Side-chain replacements in a nanobody against ENPP4

The starting design is a nanobody (VHH) that the calculation cannot place reliably on its target, the human ectonucleotide pyrophosphatase/phosphodiesterase ENPP4.

Target sequence: LPPKLLLVSFDGFRADYLKNYEFPHLQNFIKEGVLVEHVKNVFITKTFPNHYSIVTGLYEESHGIVANSMYDAVTKKHFSDSNDKDPFWWNEAVPIWVTNQLQENRSSAAAMWPGTDVPIHDTISSYFMNYNSSVSFEERLNNITMWLNNSNPPVTFATLYWEEPDASGHKYGPEDKENMSRVLKKIDDLIGDLVQRLKMLGLWENLNVIITSDHGMTQCSQDRLINLDSCIDHSYYTLIDLSPVAAILPKINRTEVYNKLKNCSPHMNVYLKEDIPNRFYYQHNDRIQPIILVADEGWTIVLNESSQKLGDHGYDNSLPSMHPFLAAHGPAFHKGYKHSTINIVDIYPMMCHILGLKPHPNNGTFGHTKCLLVDQWCI

Starting design: EVQLVESGGGVVQPGRSLRLSCAASGFTFDDYAMHWVRQAPGKGLEWIGNIYHSGSTFYNPSLKSLVTISRDDSTNTLYLQMNSLRAEDTAIYYCARGYTVYLRSGDYQTKFDYWGKGTLVTVSS

This is the structural model for those sequences.
Amino acid sequence: LPPKLLLVSFDGFRADYLKNYEFPHLQNFIKEGVLVEHVKNVFITKTFPNHYSIVTGLYEESHGIVANSMYDAVTKKHFSDSNDKDPFWWNEAVPIWVTNQLQENRSSAAAMWPGTDVPIHDTISSYFMNYNSSVSFEERLNNITMWLNNSNPPVTFATLYWEEPDASGHKYGPEDKENMSRVLKKIDDLIGDLVQRLKMLGLWENLNVIITSDHGMTQCSQDRLINLDSCIDHSYYTLIDLSPVAAILPKINRTEVYNKLKNCSPHMNVYLKEDIPNRFYYQHNDRIQPIILVADEGWTIVLNESSQKLGDHGYDNSLPSMHPFLAAHGPAFHKGYKHSTINIVDIYPMMCHILGLKPHPNNGTFGHTKCLLVDQWCI
Amino acid sequence: EVQLVESGGGVVQPGRSLRLSCAASGFTFDDYAMHWVRQAPGKGLEWIGNIYHSGSTFYNPSLKSLVTISRDDSTNTLYLQMNSLRAEDTAIYYCARGYTVYLRSGDYQTKFDYWGKGTLVTVSS
């Protein structure tokens, strides 16, 4: 029988929430499975890039989803959360659900994972939901479990996406202990519901489940604003993305735009594309704009009359506040094992191994995750 | 039924101070960010600022030195303190209940689902 895998993401689940809040259900899941305490995600530490990095094993420059807002100068196309359906954006890589769907006697299912409602290389999962944030976690879970249990050919790879705690992290900020505790308790209850549903349907013992996230969250403040309109007239550039990594397409000479920006704030780094630090792996794609601005942690790049955030993400991927966690349970995984750190791109080759799929060329290192797996020698 | 009722408006001389109140009912007040918005005669709406349930405040930069927003969760009341009033501060002042729609992209929109009827403040000698 082919192995089965359910990949679950709770958006914006900062790794240290596990240490700072109570998660009886998630803690039981971890106790009988594995935990990776920190997952080093890709820069930019945003939702679309990191969800696609999980399922492709590629850095953003290689998979082409380089931000949540993108512009392609050749085709004049724009990408955003409300304009994400053109396969053009997604076709620079092959996500694992496409590879899985193309296997004989297997299918894939998806409940809201970014990109799963787009045909990529002319392939879409047999079972999927069009993205709609109003659909409850319970309805998403009902669809996924129905498809895992009742499909022919069988669903062997499934994804499930939930918008919290990201939405609440933006709303309250991670330092609001009272409200974040309430939000995180609800998420733990949802994890409990997930596990109980899988047990009641007879799926639990033979299904591998990964619970992870794309990034963390840091506190913002009205005292930590960088007003871009104070430094440069908006007529000199096209703004592709704003904060905390601004993507600047100059309308005049690039060096002139750079010079106007370079001294704008001591709390912001200004990079010409070729000067972006190599450790970001964020340079070799035409969708990366000629100038990027990278705010220091907790600083917000704003325009005149811009509204404020209480929490945000997208900062340098070396920051612990930007890191999510990974937990996993199932027949492929050890029980009661804790691992300190992996790279987010390492998840893809591990999933391919679990599913018996040949991975496409990628940036992940299977050796980084092999200690999580029962069928591997951990030396 | 959600209700927001502003009070404390009236005629005031330039340079003086005024405190507006907004009484909230019909919802769990301490779960929501509350906002003040004003509309001067013949002008569009101007956001003044907000206060989150945590007590954190954010202000329109052009008004930051002139206003203070506070809340009393025990009486379900929102306050706007305005100082050194000028003729251009003449407006209808609204309180509004806000919520933020967070997009997967990391962008967000603040929406106002309930508004008070407003209280008129006239700054004139």
């Amino acid at each position: 029988l082919p192995p089965k895998l359910l990949l679950v993401s709770f958006d914006g689940f900062r790794a240290d929430y596990l240490k700072n809040y109570e998660f009886p259900h998630l803690q039981n899941f971890i106790k009988e499975g594995v935990l990776v305490e920190h997952v080093k995600n890709v820069f930019i530490t945003k939702t679309f890039p990191n969800h696609y990095s999980i399922v492709t094993g590629l850095y953003e420059e290689s998979h082409g989803i380089v931000a949540n807002s993108m512009y392609d100068a050749v085709t004049k196309k724009h990408f955003s959360d409300s304009n994400d359906k053109d396969p053009f954006w997604w076709n620079e890589a092959v996500p694992i659900w496409v590879t899985n769907q193309l296997q004989e006697n297997r299918s894939s299912a998806a409940a809201m994972w970014p990109g799963t409602d787009v045909p990529i290389h002319d392939t879409i999962s047999s079972y999927f939901m069009n993205y709609n944030s109003s659909v409850s976690f319970e309805e998403r879970l009902n669809n996924i479990t129905m498809w895992l249990n009742n499909s022919n050919p069988p669903v062997t790879f499934a994804t499930l996406y939930w918008e919290e705690p990201d939405a609440s992290g933006h709303k309250y900020g991670p330092e609001d202990k009272e409200n974040m505790s309430r939000v995180l308790k609800k998420i733990d209850d949802l994890i409990g519901d997930l596990v109980q549903r899988l047990k009641m349907l007879g799926l639990w013992e033979n299904l591998n489940v990964i619970i992870t996230s794309d990034h963390g969250m840091t506190q913002c403040s009205q005292d930590r604003l960088i007003n871009l309109d104070s430094c440069i007239d908006h007529s000199y550039y096209t703004l592709i993305d704003l904060s905390p990594v601004a993507a600047i397409l100059p309308k005049i000479n690039r060096t002139e735009v750079y010079n106007k920006l370079k001294n704008c704030s001591p709390h912001m780094n200004v990079y010409l594309k070729e000067d972006i630090p190599n450790r970001f792996y964020y340079q070799h794609n035409d969708r990366i704009q000629p100038i990027i601005l990278v705010a220091d942690e907790g600083w917000t790049i704003v325009l005149n009359e811009s509204s404020q955030k209480l929490g945000d993400h997208g900062y340098d991927n070396s920051l612990p506040s930007m890191h999510p966690f990974l937990a996993a349970h199932g027949p492929a995984f050890h029980k009661g094992y804790k691992h300190s750190t992996i790279n987010i791109v390492d998840i893809y080759p591990m999933m391919c191994h679990i599913l018996g799929l040949k991975p496409h060329p990628n940036n992940g290192t299977f050796g980084h995750t092999k200690c999580l797996l029962v069928d591997q020698w951990c030396i | 039924e959600v209700q927001l009722v502003e009070s404390g408006g009236g005629v005031v001389q330039p340079g003086r101070s005024l405190r507006l109140s907004c009484a909230a009912s019909g919802f769990t007040f301490d779960d929501y960010a509350m906002h003040w918005v004003r509309q001067a005669p013949g002008k569009g709406l101007e956001w003044i600022g907000n206060i989150y349930h945590s007590g954190s405040t954010f202000y329109n930069p052009s008004l930051k030195s002139l206003v203070t927003i506070s809340r009393d969760d025990s009486t379900n009341t929102l306050y706007l303190q305005m100082n050194s009033l000028r003729a251009e501060d003449t407006a209808i002042y609204y309180c509004a209940r806000g919520y933020t729609v967070y997009l997967r992209s990391g962008d967000y929109q603040t929406k106002f689902d309930y508004w008070g009827k407003g209280t008129l403040v006239t700054v004139s000698s």

Every structure and binding outcome here is computed, not measured. Residues are numbered sequentially along each chain, without an antibody numbering scheme, and all replacements are in the binder.

Trial 1 makes T57->K in CDR2 and L103->F in CDR3. With the starting design unplaced, neither old residue has known contacts. Predicted binding stays equally poor. The added positive charge and aromatic ring leave the pose unresolved, and the start remains the running best.

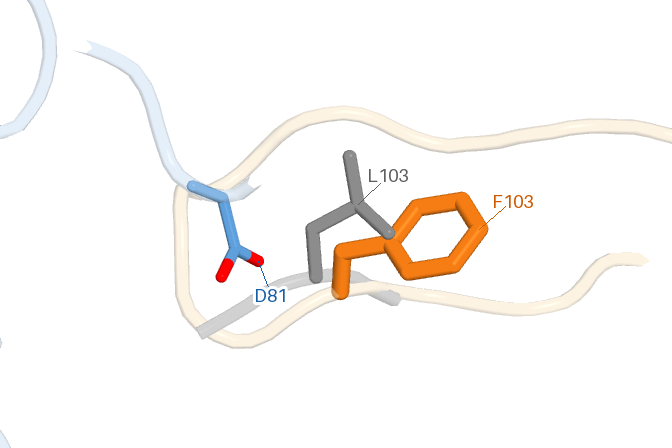
Binder L103->F near target D81, with the old side chain gray, the new one orange and target residues blue. Dashes in these pictures mark polar contacts in a single prediction; the text goes by what most predictions agree on, which may be fewer bonds.

Trial 2 changes two CDR3 neighbors, L103->H and R104->K, again with no established partners. The variant scores as poorly as the start and is dropped. A polar ring and a lysine amine in place of arginine's guanidinium bring no dependable placement.

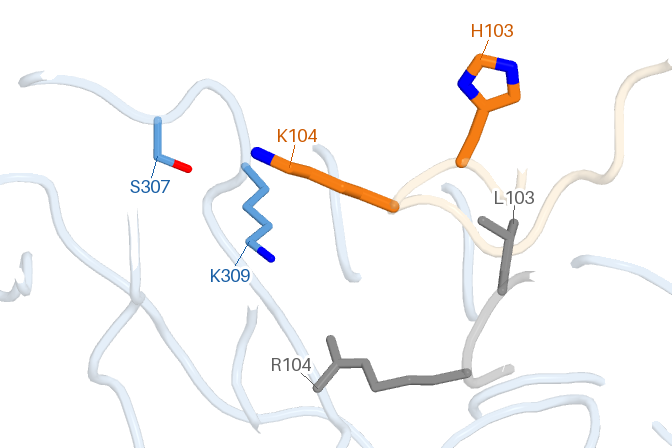
Binder R104->K and L103->H with target S307 and K309, the old binder laid onto the new pose.

Trial 3 pairs L103->F with Q109->E, both at CDR3 positions with undefined contacts. The pair is favored by the calculation and becomes the running best. The pose is still uncertain, so contacts cannot explain the gain. F103 brought no benefit alongside K57, which hints that the new acid matters, but neither replacement is tested alone.

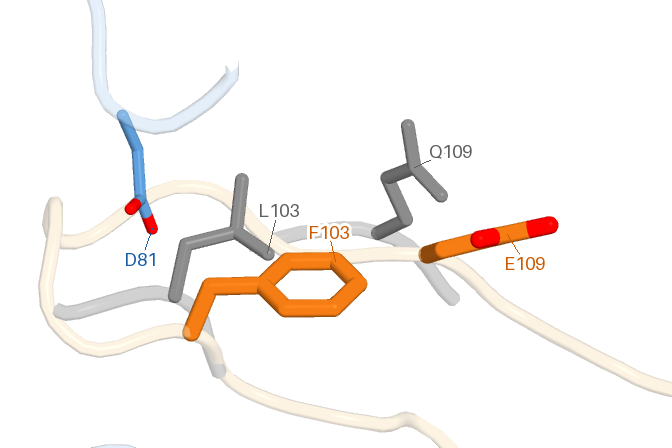
Binder L103->F and Q109->E with target D81.

Trial 4 combines H53->E in CDR2 with D107->E and the reversion E109->Q in CDR3. None of the old residues has an assignable partner. Predicted binding is about the same, and the running best stands. The variant also lacks a reliable pose, so it is unclear whether these changes are neutral or cancel each other.

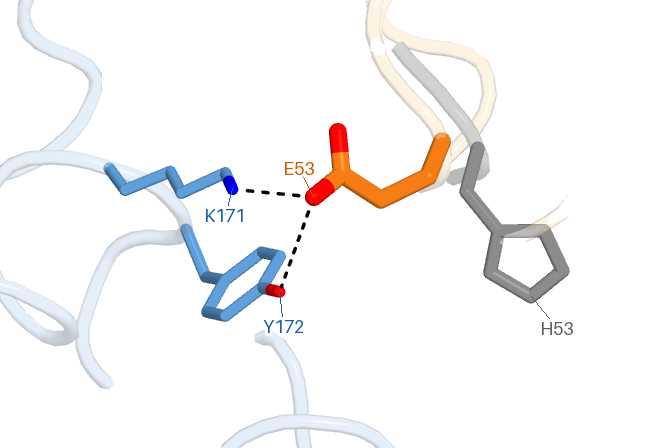
Binder H53->E with target K171 and Y172, the old binder superimposed on the new pose.

Trial 5 tests T57->K alone, with the threonine's surroundings still unknown. The predicted effect is neutral, and the replacement is not kept. A longer, positive side chain at this CDR2 position does not settle the binder on the target.

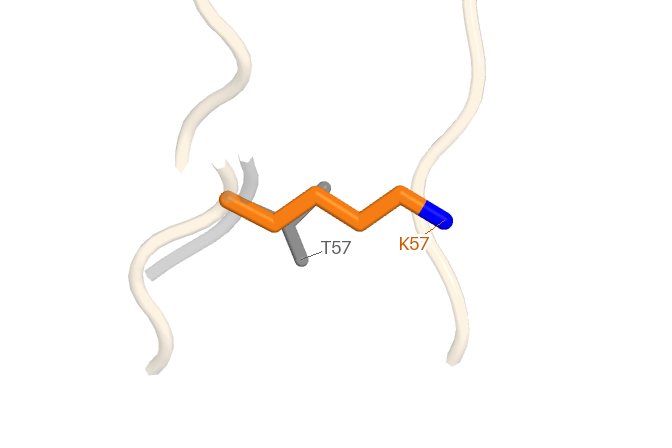
Binder T57->K, with the old binder laid onto the new pose and no target residue close enough to draw.

Trial 6 makes Y52->S in CDR2 and S105->H in CDR3, neither with defined contacts beforehand. Predicted binding is weaker, and both are discarded. There is no trustworthy pose to interpret. Losing an aromatic surface or crowding a spot suited to serine could each be responsible.

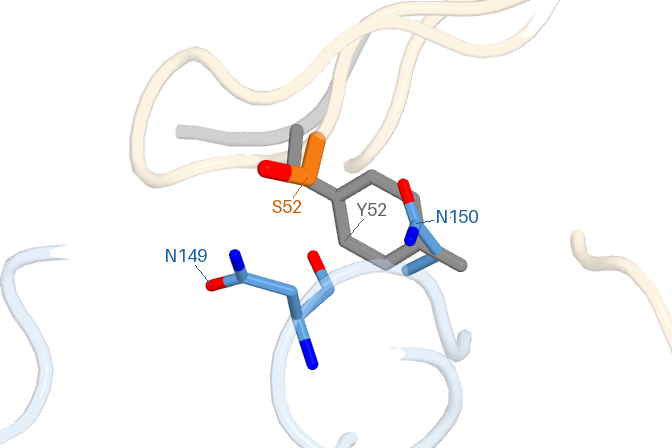
Binder Y52->S with target N149 and N150, the old binder overlaid on the new pose.

Trial 7 makes T110->I, exchanging a small polar CDR3 residue of unknown contacts for a hydrophobic one. It scores about level with the running best and is left behind. Placement remains uncertain, with no sign that extra hydrophobic surface is useful here.

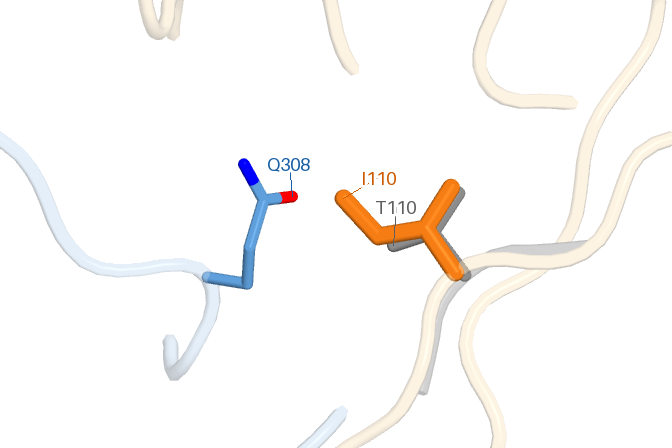
Binder T110->I with target Q308.

Trial 8 returns to H53->E and D107->E, this time retaining E109. The old histidine and aspartate have no established contacts. The pair is expected to enhance affinity and is carried into the running best.

The binder now has a defined pose. E53 grazes target Y172, while E107 has no lasting partner. An acid at position 53 may suit the neighboring target K171, though the gain cannot be divided between the two replacements. Trial 4 differs only in having Q109, which suggests that E109 helps in this background even without a stable target contact.

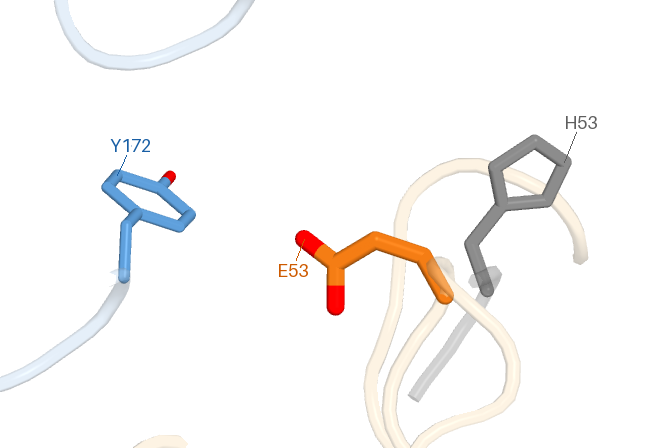
Binder H53->E with target Y172, the old binder laid onto the new pose.

Trial 9 reverses a charge with E109->K, where the glutamate makes no persistent contact with the target. Predicted binding is essentially unchanged, and E109 stays. The lysine finds no partner either. An acid is therefore not required here, and the contacts do not explain the earlier difference between glutamate and glutamine.

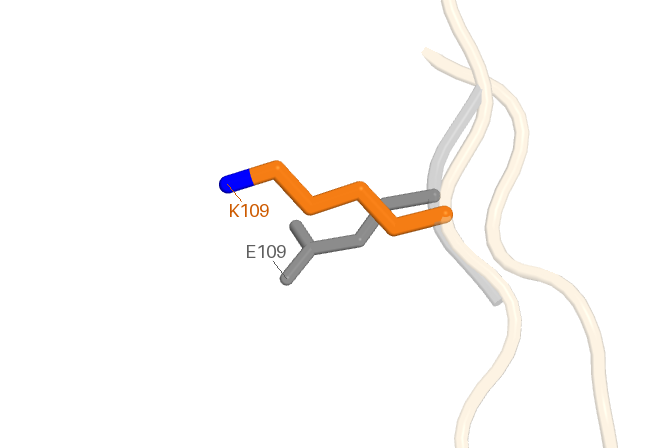
Binder E109->K, with no target residue near enough to draw.

Trial 10 makes Y52->V, F103->Y and G106->Y. Y52 lightly touches target K171 and Q308, F103 brushes target D81 and D166, and G106 forms a backbone hydrogen bond to target K309. The variant scores far below the running best and is rejected.

The defined pose is lost. One plausible cause is that a bulky tyrosine cannot take the place of glycine where the loop backbone meets the target. Y52 is also removed here, as in the disfavored trial 6, so the blame cannot be fixed on one replacement.

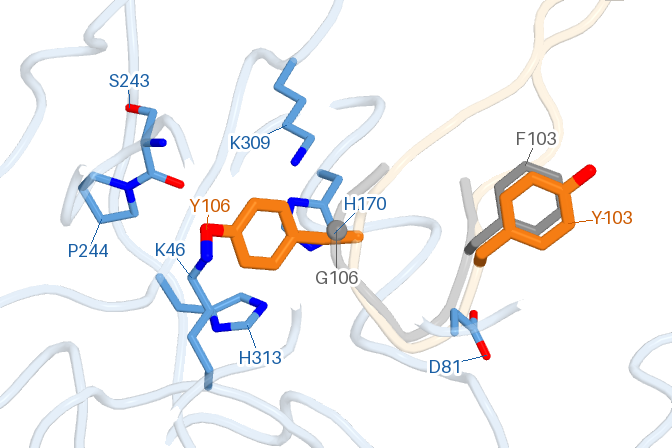
Binder G106->Y and F103->Y with target residues including K46, D81, H170 and K309.

Trial 11 combines T57->K with four CDR3 replacements: Y99->E, Y102->W, F103->K and E109->Q. Y102 lies against target A167, H170, K171 and K309 and hydrogen-bonds to the backbone of target Q308. F103 skims target D81 and D166, and the other three have no regular contacts. Predicted binding is stronger, and all five enter the running best.

W102 covers the same patch but gives up the hydrogen bond. K103 only brushes the two aspartates, and K57, E99 and Q109 have no stable partners. Elsewhere, binder S105 gains packing against target N68 and a backbone hydrogen bond to target D81. The larger indole may fill its patch better, and lysine may complement the nearby acids, but neither is isolated as the cause.

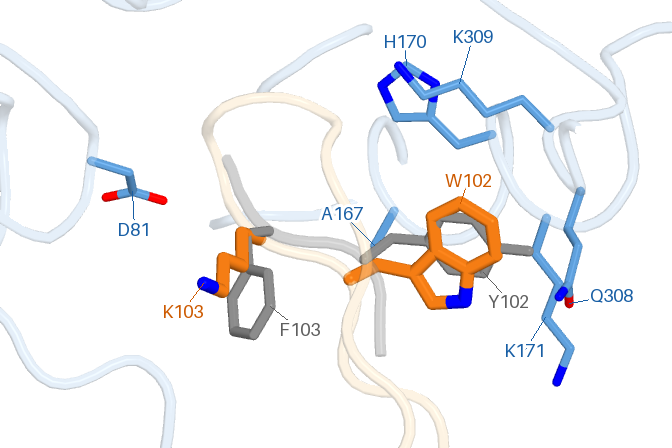
Binder Y102->W and F103->K with target D81, A167, H170, K171, Q308 and K309.

Trial 12 removes two CDR3 lysines through K103->L and K111->G. K103 sits at the edge of target D81 and D166, and K111 has no consistent contact. The predicted effect is probably negative, so the running best is retained.

L103 keeps the same glancing contacts, and G111 gains none. Binder R104 now rests against target Y161 and binder E107 forms a salt bridge with target K309, while binder Y52 loses its packing against target K171. Glycine may loosen the base of the loop and shift the interface.

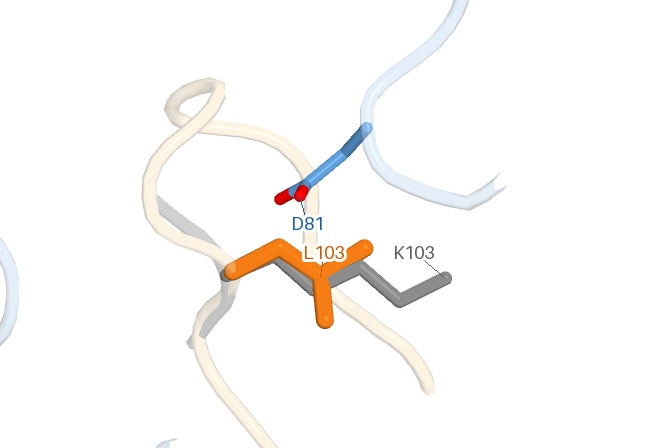
Binder K103->L with target D81.

Trial 13 pairs K103->L with K57->H. K57 has no steady partner, and K103 has only its light contact with the two target aspartates. The variant scores about the same and is not adopted. H57 makes a backbone hydrogen bond to target Q222, L103 stays peripheral, and the salt bridge from binder E107 to target K309 appears again. These added polar contacts may be too exposed to water to count for much.

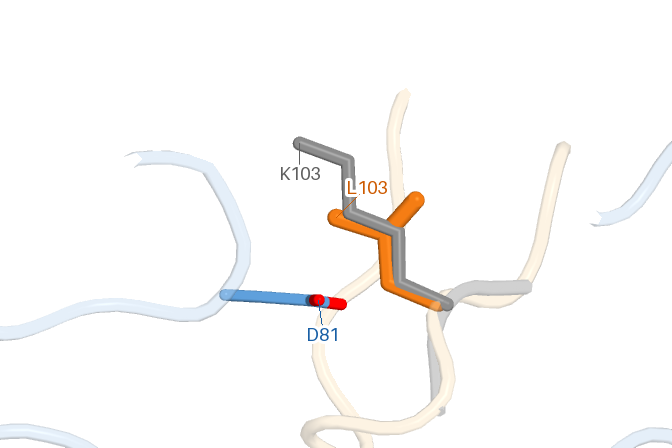
Binder K103->L beside target D81.

Trial 14 joins K103->L to S56->D in CDR2. S56 just reaches target L310, and K103 again borders target D81 and D166. Predicted affinity is little changed, and the running best holds. D56 sits more fully against L310, although a carboxylate probably gains little from a hydrophobic neighbor, and L103 remains marginal. Two neutral results with L103 suggest that the charge there is dispensable, and that the probable loss in trial 12 owes more to G111.

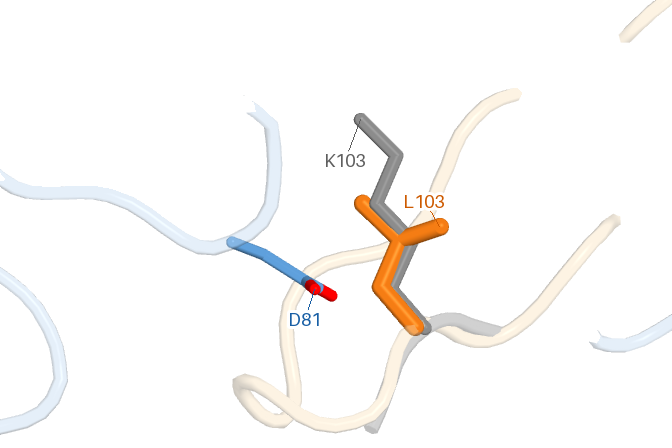
Binder K103->L shown with target D81.

The best design overall comes from trial 11. Relative to the start it carries H53->E, T57->K, Y99->E, Y102->W, L103->K and D107->E, with position 109 back at glutamine. It scores far above the start, although its predicted interface is still weak.

Final design: EVQLVESGGGVVQPGRSLRLSCAASGFTFDDYAMHWVRQAPGKGLEWIGNIYESGSKFYNPSLKSLVTISRDDSTNTLYLQMNSLRAEDTAIYYCARGETVWKRSGEYQTKFDYWGKGTLVTVSS

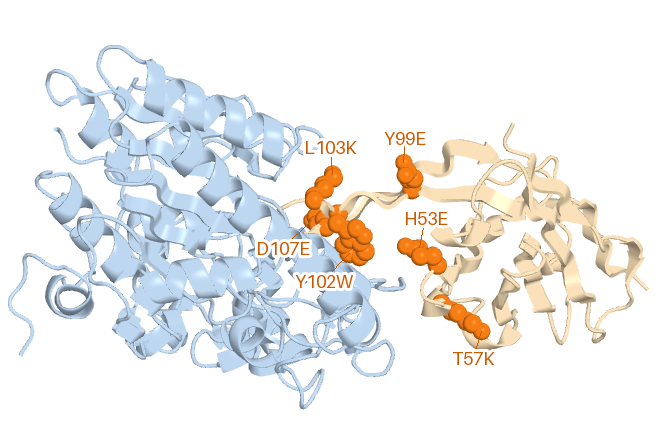
The whole final complex, with the target pale blue, the binder pale orange and side chains that differ from the start as orange spheres.

Against this target, the predictions favor a CDR3 with a large aromatic at position 102, lying against target A167, H170, K171 and K309. Binder R104 forms salt bridges with target D81 and D84 and packs against target F48 and Y131, despite the like charge of target K85 nearby. The small binder residues S105 and G106 offer backbone hydrogen bonds to target N68, D81 and K309, and binder Y108 rests on target Q308 and K309.

In CDR2, the favored design has an acid at position 53 paired with target K171, a tyrosine at 52 that contacts target K171 and Q308, and an asparagine at 50 hydrogen-bonded to target Q308. The aromatic binder F58 covers target Q222, S307, Q308 and L310, and framework P61 meets target E305 and S306. These preferences rest on modelled contacts and grouped replacements, not on single tests.

The predictions argue against combining the loss of Y52 with bulk at position 105 or 106, and more tentatively against glycine at 111. Positions 56, 57, 103, 109 and 110 tolerate some variation, and extra contacts at the edge of the interface do not by themselves strengthen predicted binding.